# Designing a nanobody against tubulin-folding cofactor B

The target is tubulin-folding cofactor B from rosids, possibly a single domain of it: MYNGTFRKFKEKLASQNPSILESKISDHYMEDLCANIKVGDRCEVEPGEKRGVVKFVGRAQSLAPGFWVGVQYDEPLGKHDGMVKGTRYFDCPPLHGAMVRPDKVKVCIE

The starting binder is a nanobody, numbered sequentially along its chain: EVQLVESGGGLVQAGGSLRLSCVASGITISLDAMAWYRQPPGNERDWVATIHDDNTAYADSVKGRFTVSRDNAKNTLYLQMNSLEPEDTATYYCWDIDNNIWGQGTLVTVSS

All structures and binding effects here are model predictions, and experiments might show something different.

## Trial 1: N100F

What is the net effect on binding when the starting design is given the N100F substitution? A large predicted loss.

The binder's N100, in the CDR3 loop, rests against P47 in a target loop. With phenylalanine there, the complex has no reliable pose. Aromatic rings often pair well with proline, but this one may be too bulky or too nonpolar for the spot. The starting design remains the template, meaning the best design so far, on which the next substitution is made.

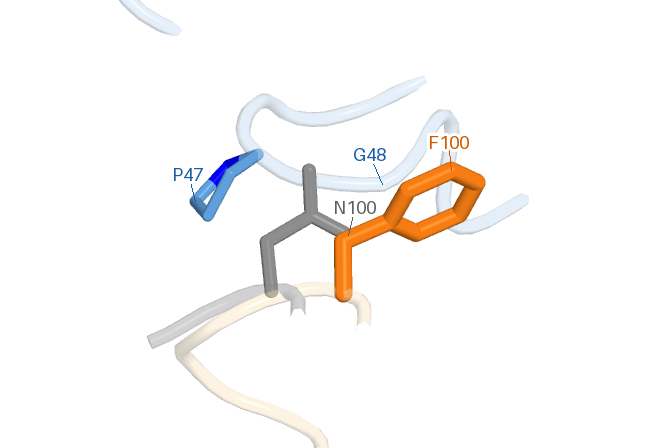
N100F near P47 and G48, with the old side chain in gray, the new one in orange and the target's residues in blue. Dashes in these pictures mark polar contacts in a single prediction; the text goes by what most predictions agree on, which may be fewer bonds.

## Trial 2: N55Y

What does N55Y do to affinity for the target? It reduces the predicted affinity.

In CDR2, the binder's N55 lies against the target's L95. Tyrosine could in principle cover more of a leucine, yet the variant cannot be placed on the target with confidence. Its ring may need more room than this contact offers. The template keeps N55.

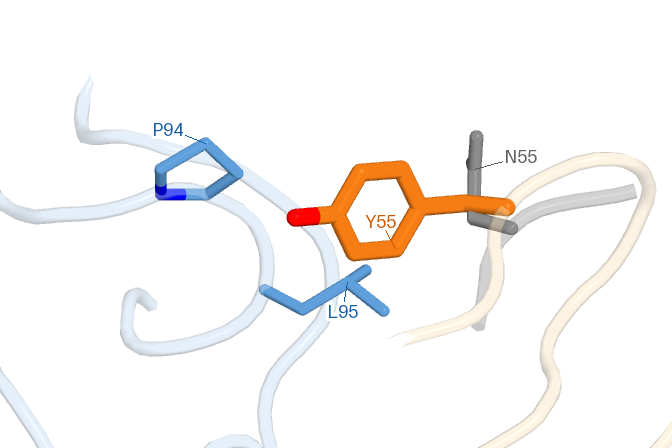
N55Y beside the target's P94 and L95.

## Trial 3: I97L

How should the I97L variant rank against the template in binding the target? Far below it, according to the prediction.

I97 in the binder's CDR3 packs against the target's L77, whereas the leucine variant has no dependable binding pose. The two side chains are equal in size and similarly greasy, which points to shape: isoleucine branches at the beta carbon, next to the backbone, and leucine one carbon farther out. I97 stays.

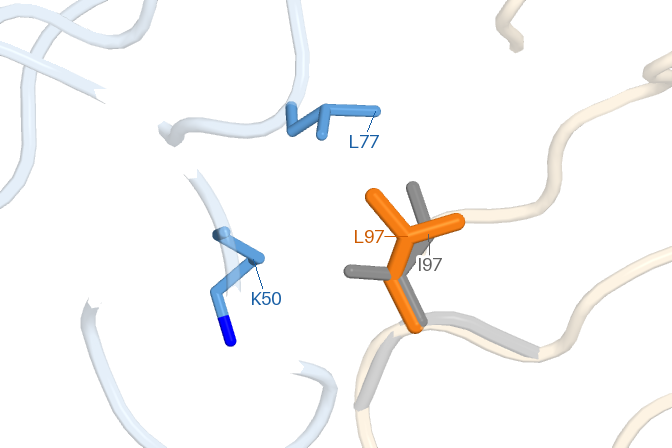
I97L near the target's K50 and L77, with the variant laid onto the earlier design's pose.

## Trial 4: N55T

Does N55T strengthen the binder's hold on the target? Yes, it is predicted to strengthen binding.

Threonine keeps this CDR2 position against the target's L95, and the binder's T50 now reaches L95 too. Two framework and CDR3 contacts drop away: the binder's W47 with the target's E75, and its W95 with the target's G48. Threonine's methyl group plausibly suits leucine better than an amide does, without the bulk of tyrosine. N55T joins the template.

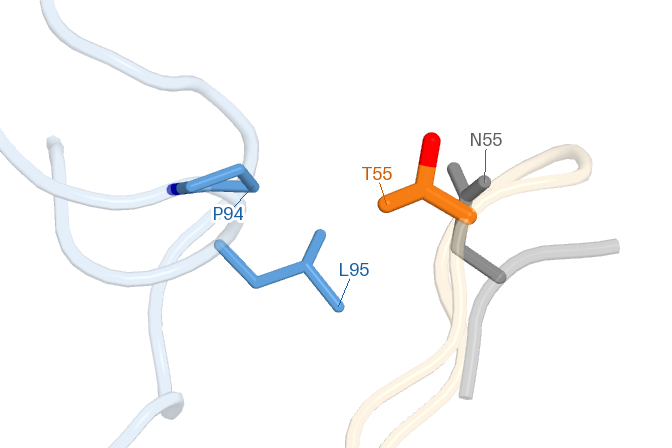
N55T with the target's P94 and L95.

## Trial 5: A57T

How does binding change when the template takes on A57T? It suffers a large predicted loss.

The binder's A57, in CDR2, sets its lone methyl group against the target's P76. Threonine adds a hydroxyl and another carbon, and the pose becomes uncertain. The likely reading is that the proline sits too close to admit a branched side chain. Alanine is retained.

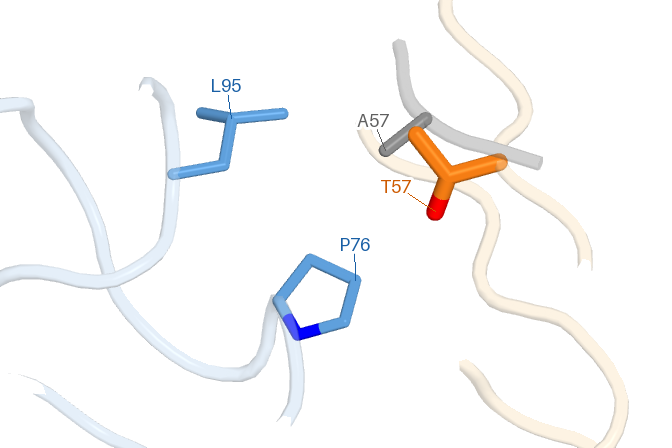
A57T near the target's P76 and L95.

## Trial 6: T50M

What happens to affinity with T50M? The predicted affinity falls sharply.

T50 in the binder's CDR2 does two jobs: it hydrogen-bonds to the backbone of the target's P76, and it packs against both P76 and L95. No convincing pose emerges with methionine, which is longer and has no hydroxyl. Either crowding or the missing hydrogen bond could be responsible. The template keeps T50.

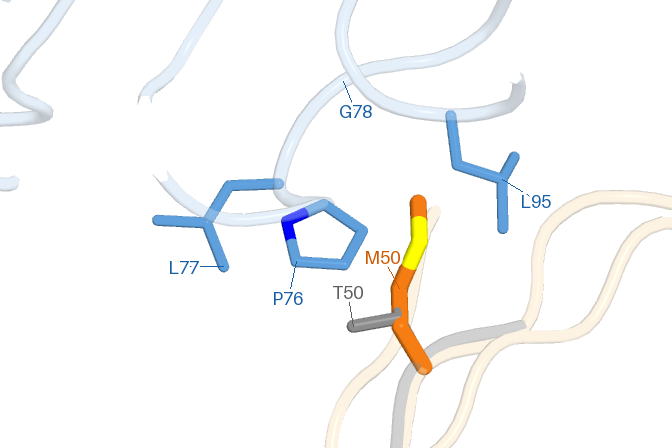
T50M among the target's P76, L77, G78 and L95, with the variant superimposed on the earlier design's pose.

## Trial 7: L31F

Where does the L31F variant stand relative to the template as a binder? About level with it in the prediction.

The binder's L31, in CDR1, only grazes the target's K79, and phenylalanine does the same. A side chain this far toward the margin apparently has little to gain or lose from becoming aromatic. The substitution is not carried forward.

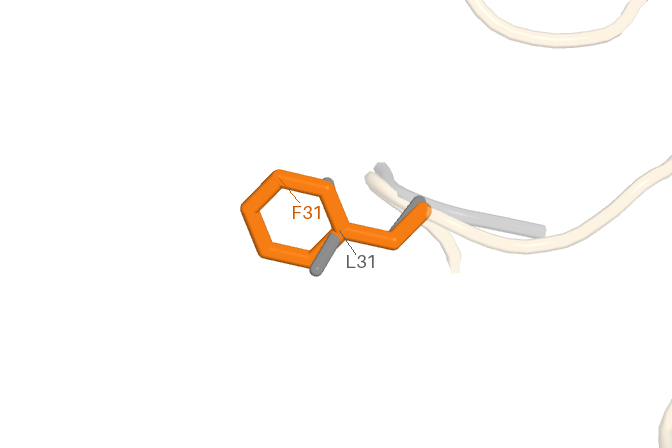
L31F, with no target residue close enough to be drawn.

## Trial 8: N100M

Does N100M tighten the binder's grip? No, the predicted binding gets much weaker.

Asparagine's contact with the target's P47 gives way to a complex with no trustworthy pose. Methionine is flexible and has no ring, so the earlier result with phenylalanine is probably not just a matter of rigidity. Both are larger and less polar than asparagine, which remains in the template.

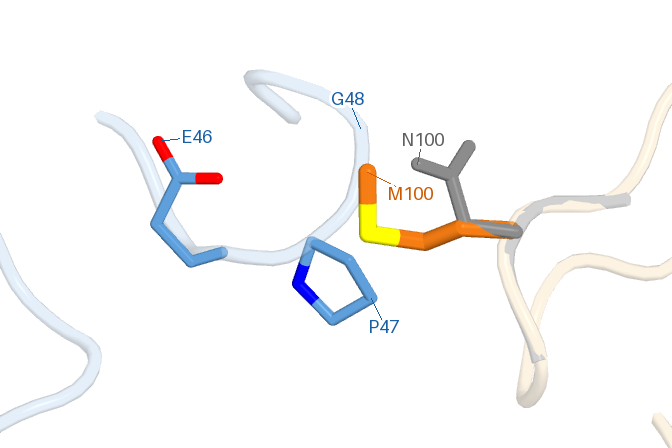
N100M near the target's E46, P47 and G48, with the variant laid onto the earlier design's pose.

## Trial 9: N100Y

What is the net effect of introducing N100Y into the template? A large loss in predicted binding.

Tyrosine offers the target's P47 a ring with a polar tip, but again the binder's placement is unresolved. A hydroxyl at the far end of a large side chain does not seem to stand in for a compact amide close to the backbone. N100 is kept.

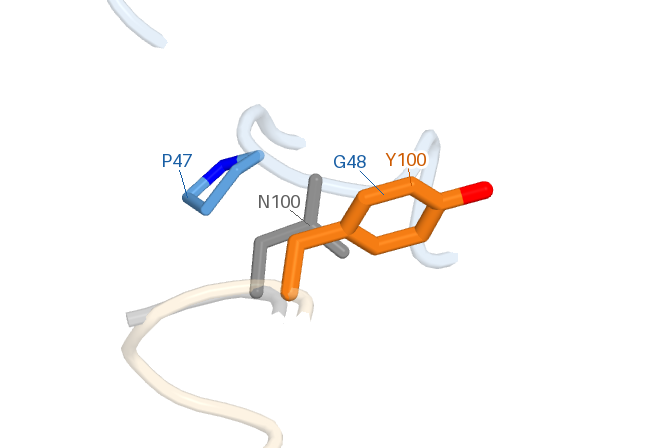
N100Y beside the target's P47 and G48.

## Trial 10: T50D

What does T50D do to affinity? It is predicted to reduce it greatly.

Aspartate is close to threonine in size, yet the variant has no well-defined pose. Its charged carboxylate cannot donate a hydrogen bond to the backbone carbonyl of the target's P76, and it is a poor neighbor for the nonpolar P76 and L95 side chains. Together with methionine, this suggests that the position needs threonine's combination of a hydroxyl and a small nonpolar surface. T50 stays.

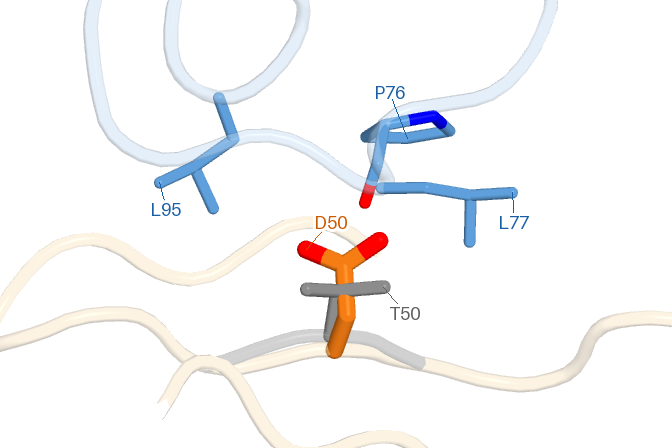
T50D near the target's P76, L77 and L95, with the variant overlaid on the earlier design's pose.

## Trial 11: D98V

How does the D98V variant compare with the template in binding? It ranks far lower in the prediction.

D98 in the binder's CDR3 forms a salt bridge with K79 in a target loop. Valine offers the lysine neither a charge nor a hydrogen-bond partner, and the variant finds no reliable pose. The charge pair may help fix the binder in place, and the template retains it.

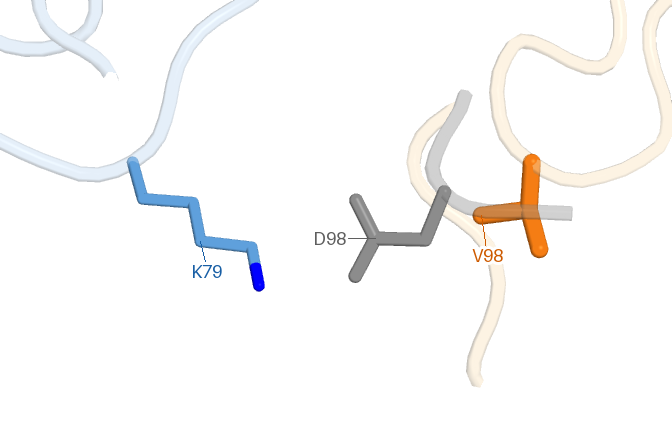
D98V and the target's K79.

## Trial 12: I97V

Does I97V strengthen the hold on the target? No, binding is predicted to weaken.

In the current template, the binder's I97 touches both L77 and K50, the latter on a target strand. Valine keeps both contacts, but the binder's H52, in CDR2, loses its hydrogen bond to the backbone of the target's K79. Retaining the beta branch may explain why valine preserves a pose where leucine does not, while the missing carbon may shift the fit. I97 remains.

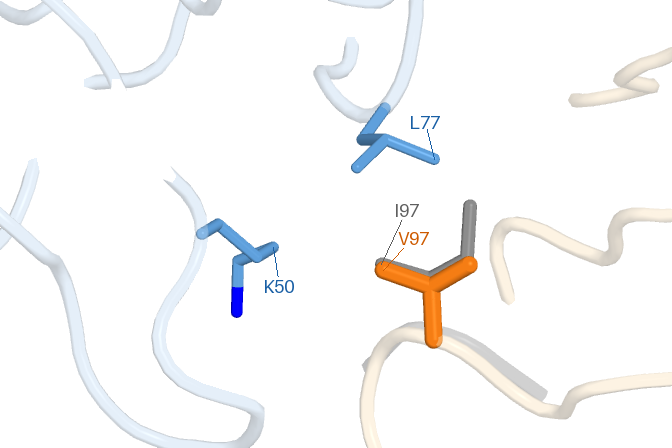
I97V with the target's K50 and L77.

## Trial 13: I97T

What is the net effect on binding when the template is altered by I97T? A predicted gain.

Threonine still packs against the target's L77 and also hydrogen-bonds to that residue's backbone. In place of isoleucine's packing against the target's K50, the backbone of T97 makes a hydrogen bond to it. Elsewhere, the backbone of the binder's L31 bonds to the target's K79, and the binder's N100 extends its contact to G48.

Threonine has nearly the shape of valine, with a hydroxyl replacing one methyl, so the comparison suggests that polarity makes the difference. Even beside a leucine, a target can offer backbone groups for hydrogen bonding. I97T enters the template alongside N55T.

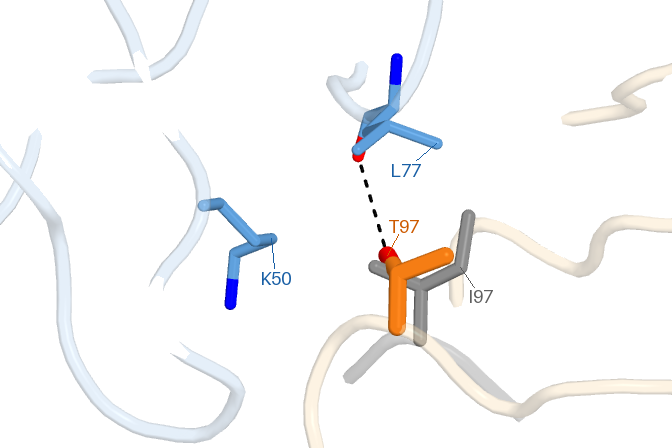
I97T beside the target's K50 and L77.

## Trial 14: D98N

How does affinity respond to D98N? The predicted affinity drops steeply.

Asparagine keeps aspartate's approximate shape and can still form hydrogen bonds, but it cannot make the salt bridge with the target's K79. As with valine, no credible pose results. This closer comparison points to the negative charge itself as the important feature. D98 is retained.

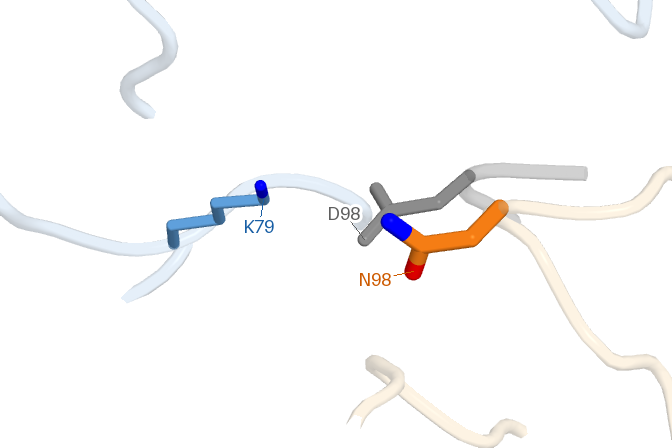
D98N near the target's K79.

## Trial 15: N99I

How should the N99I variant rank against the template? Its predicted binding places it far below.

The binder's N99, in CDR3, just brushes the target's P47, and so does isoleucine, so the contacts do not explain the loss. One possibility is that asparagine supports a loop shape that a beta-branched residue adopts less easily. The template keeps N99.

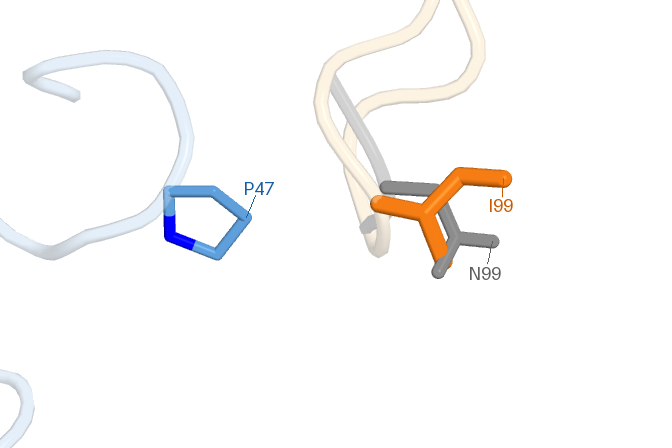
N99I and the target's P47.

## Trial 16: A33T

Does A33T give the binder a firmer hold? Yes, the predicted binding is stronger.

In CDR1, the binder's A33 falls just short of substantial contact with the target's L77, G78 and K79. Threonine reaches far enough to pack against L77 and hydrogen-bond to the backbone of G78, although the binder's T97 gives up its own packing against L77. The same exchange is costly at position 57, where alanine already meets the target; here there seems to be a gap to fill. A33T is carried forward.

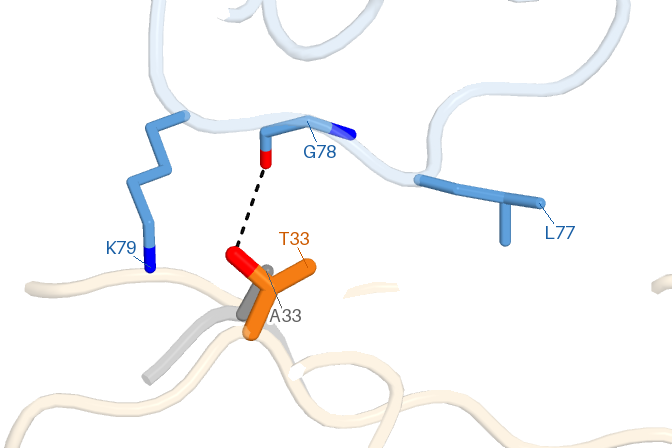
A33T beside the target's L77, G78 and K79.

## Trial 17: N100F

What is the net effect of N100F on a template that now carries three new threonines? A large predicted loss in binding.

This time the variant has a defined pose. Phenylalanine lies against the target's P47 and G48, just as asparagine does, and the binder's T97 regains its packing against L77. These contacts do not account for the loss, but the result agrees with every other large replacement tried here. N100 stays.

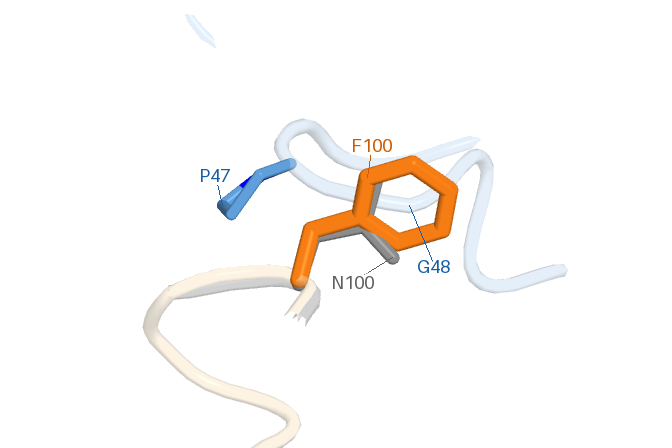
N100F near the target's P47 and G48, with the old binder laid onto the new pose.

## The final design

The best design combines A33T, N55T and I97T: EVQLVESGGGLVQAGGSLRLSCVASGITISLDTMAWYRQPPGNERDWVATIHDDTTAYADSVKGRFTVSRDNAKNTLYLQMNSLEPEDTATYYCWDTDNNIWGQGTLVTVSS

Its predicted binding is far better than that of the starting design, and its interface is modelled with confidence.

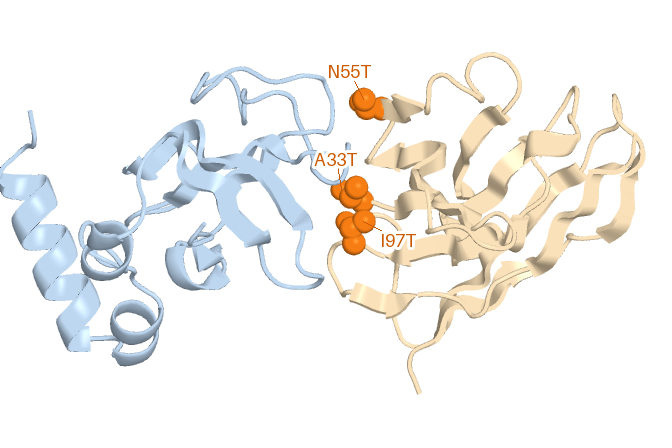
The whole final complex, with the target in pale blue, the binder in pale orange and the side chains that differ from the start as orange spheres.

## What this target wants from a binder

The modelled interface centers on the target's loop from E75 to K79, flanked by P47, G48, K50 and L95. The predictions favor small side chains that can both pack and hydrogen-bond along it. On the binder, that means T33 against L77 and the G78 backbone, T50 against P76 and L95, and T97, whose backbone bonds to K50. They also favor a compact threonine at 55 against L95, alanine at 57 against P76, a negative charge at 98 for K79, and asparagine at 99 and 100 near P47.

The binder's aromatic residues supply the rest: Y37 bonds to E75 and packs against L77, W47 covers E75 and P76, H52 bonds to the K79 backbone, and W95 lies against K50 and L77. None of these is varied in the trials, so their importance is inferred from contacts alone.

The predictions argue against extra bulk at binder positions 55, 57 and 100, methionine or aspartate at 50, leucine or valine at 97, isoleucine at 99, and removing the charge at 98. Throughout, they favor a close fit with well-placed polar groups over added hydrophobic surface.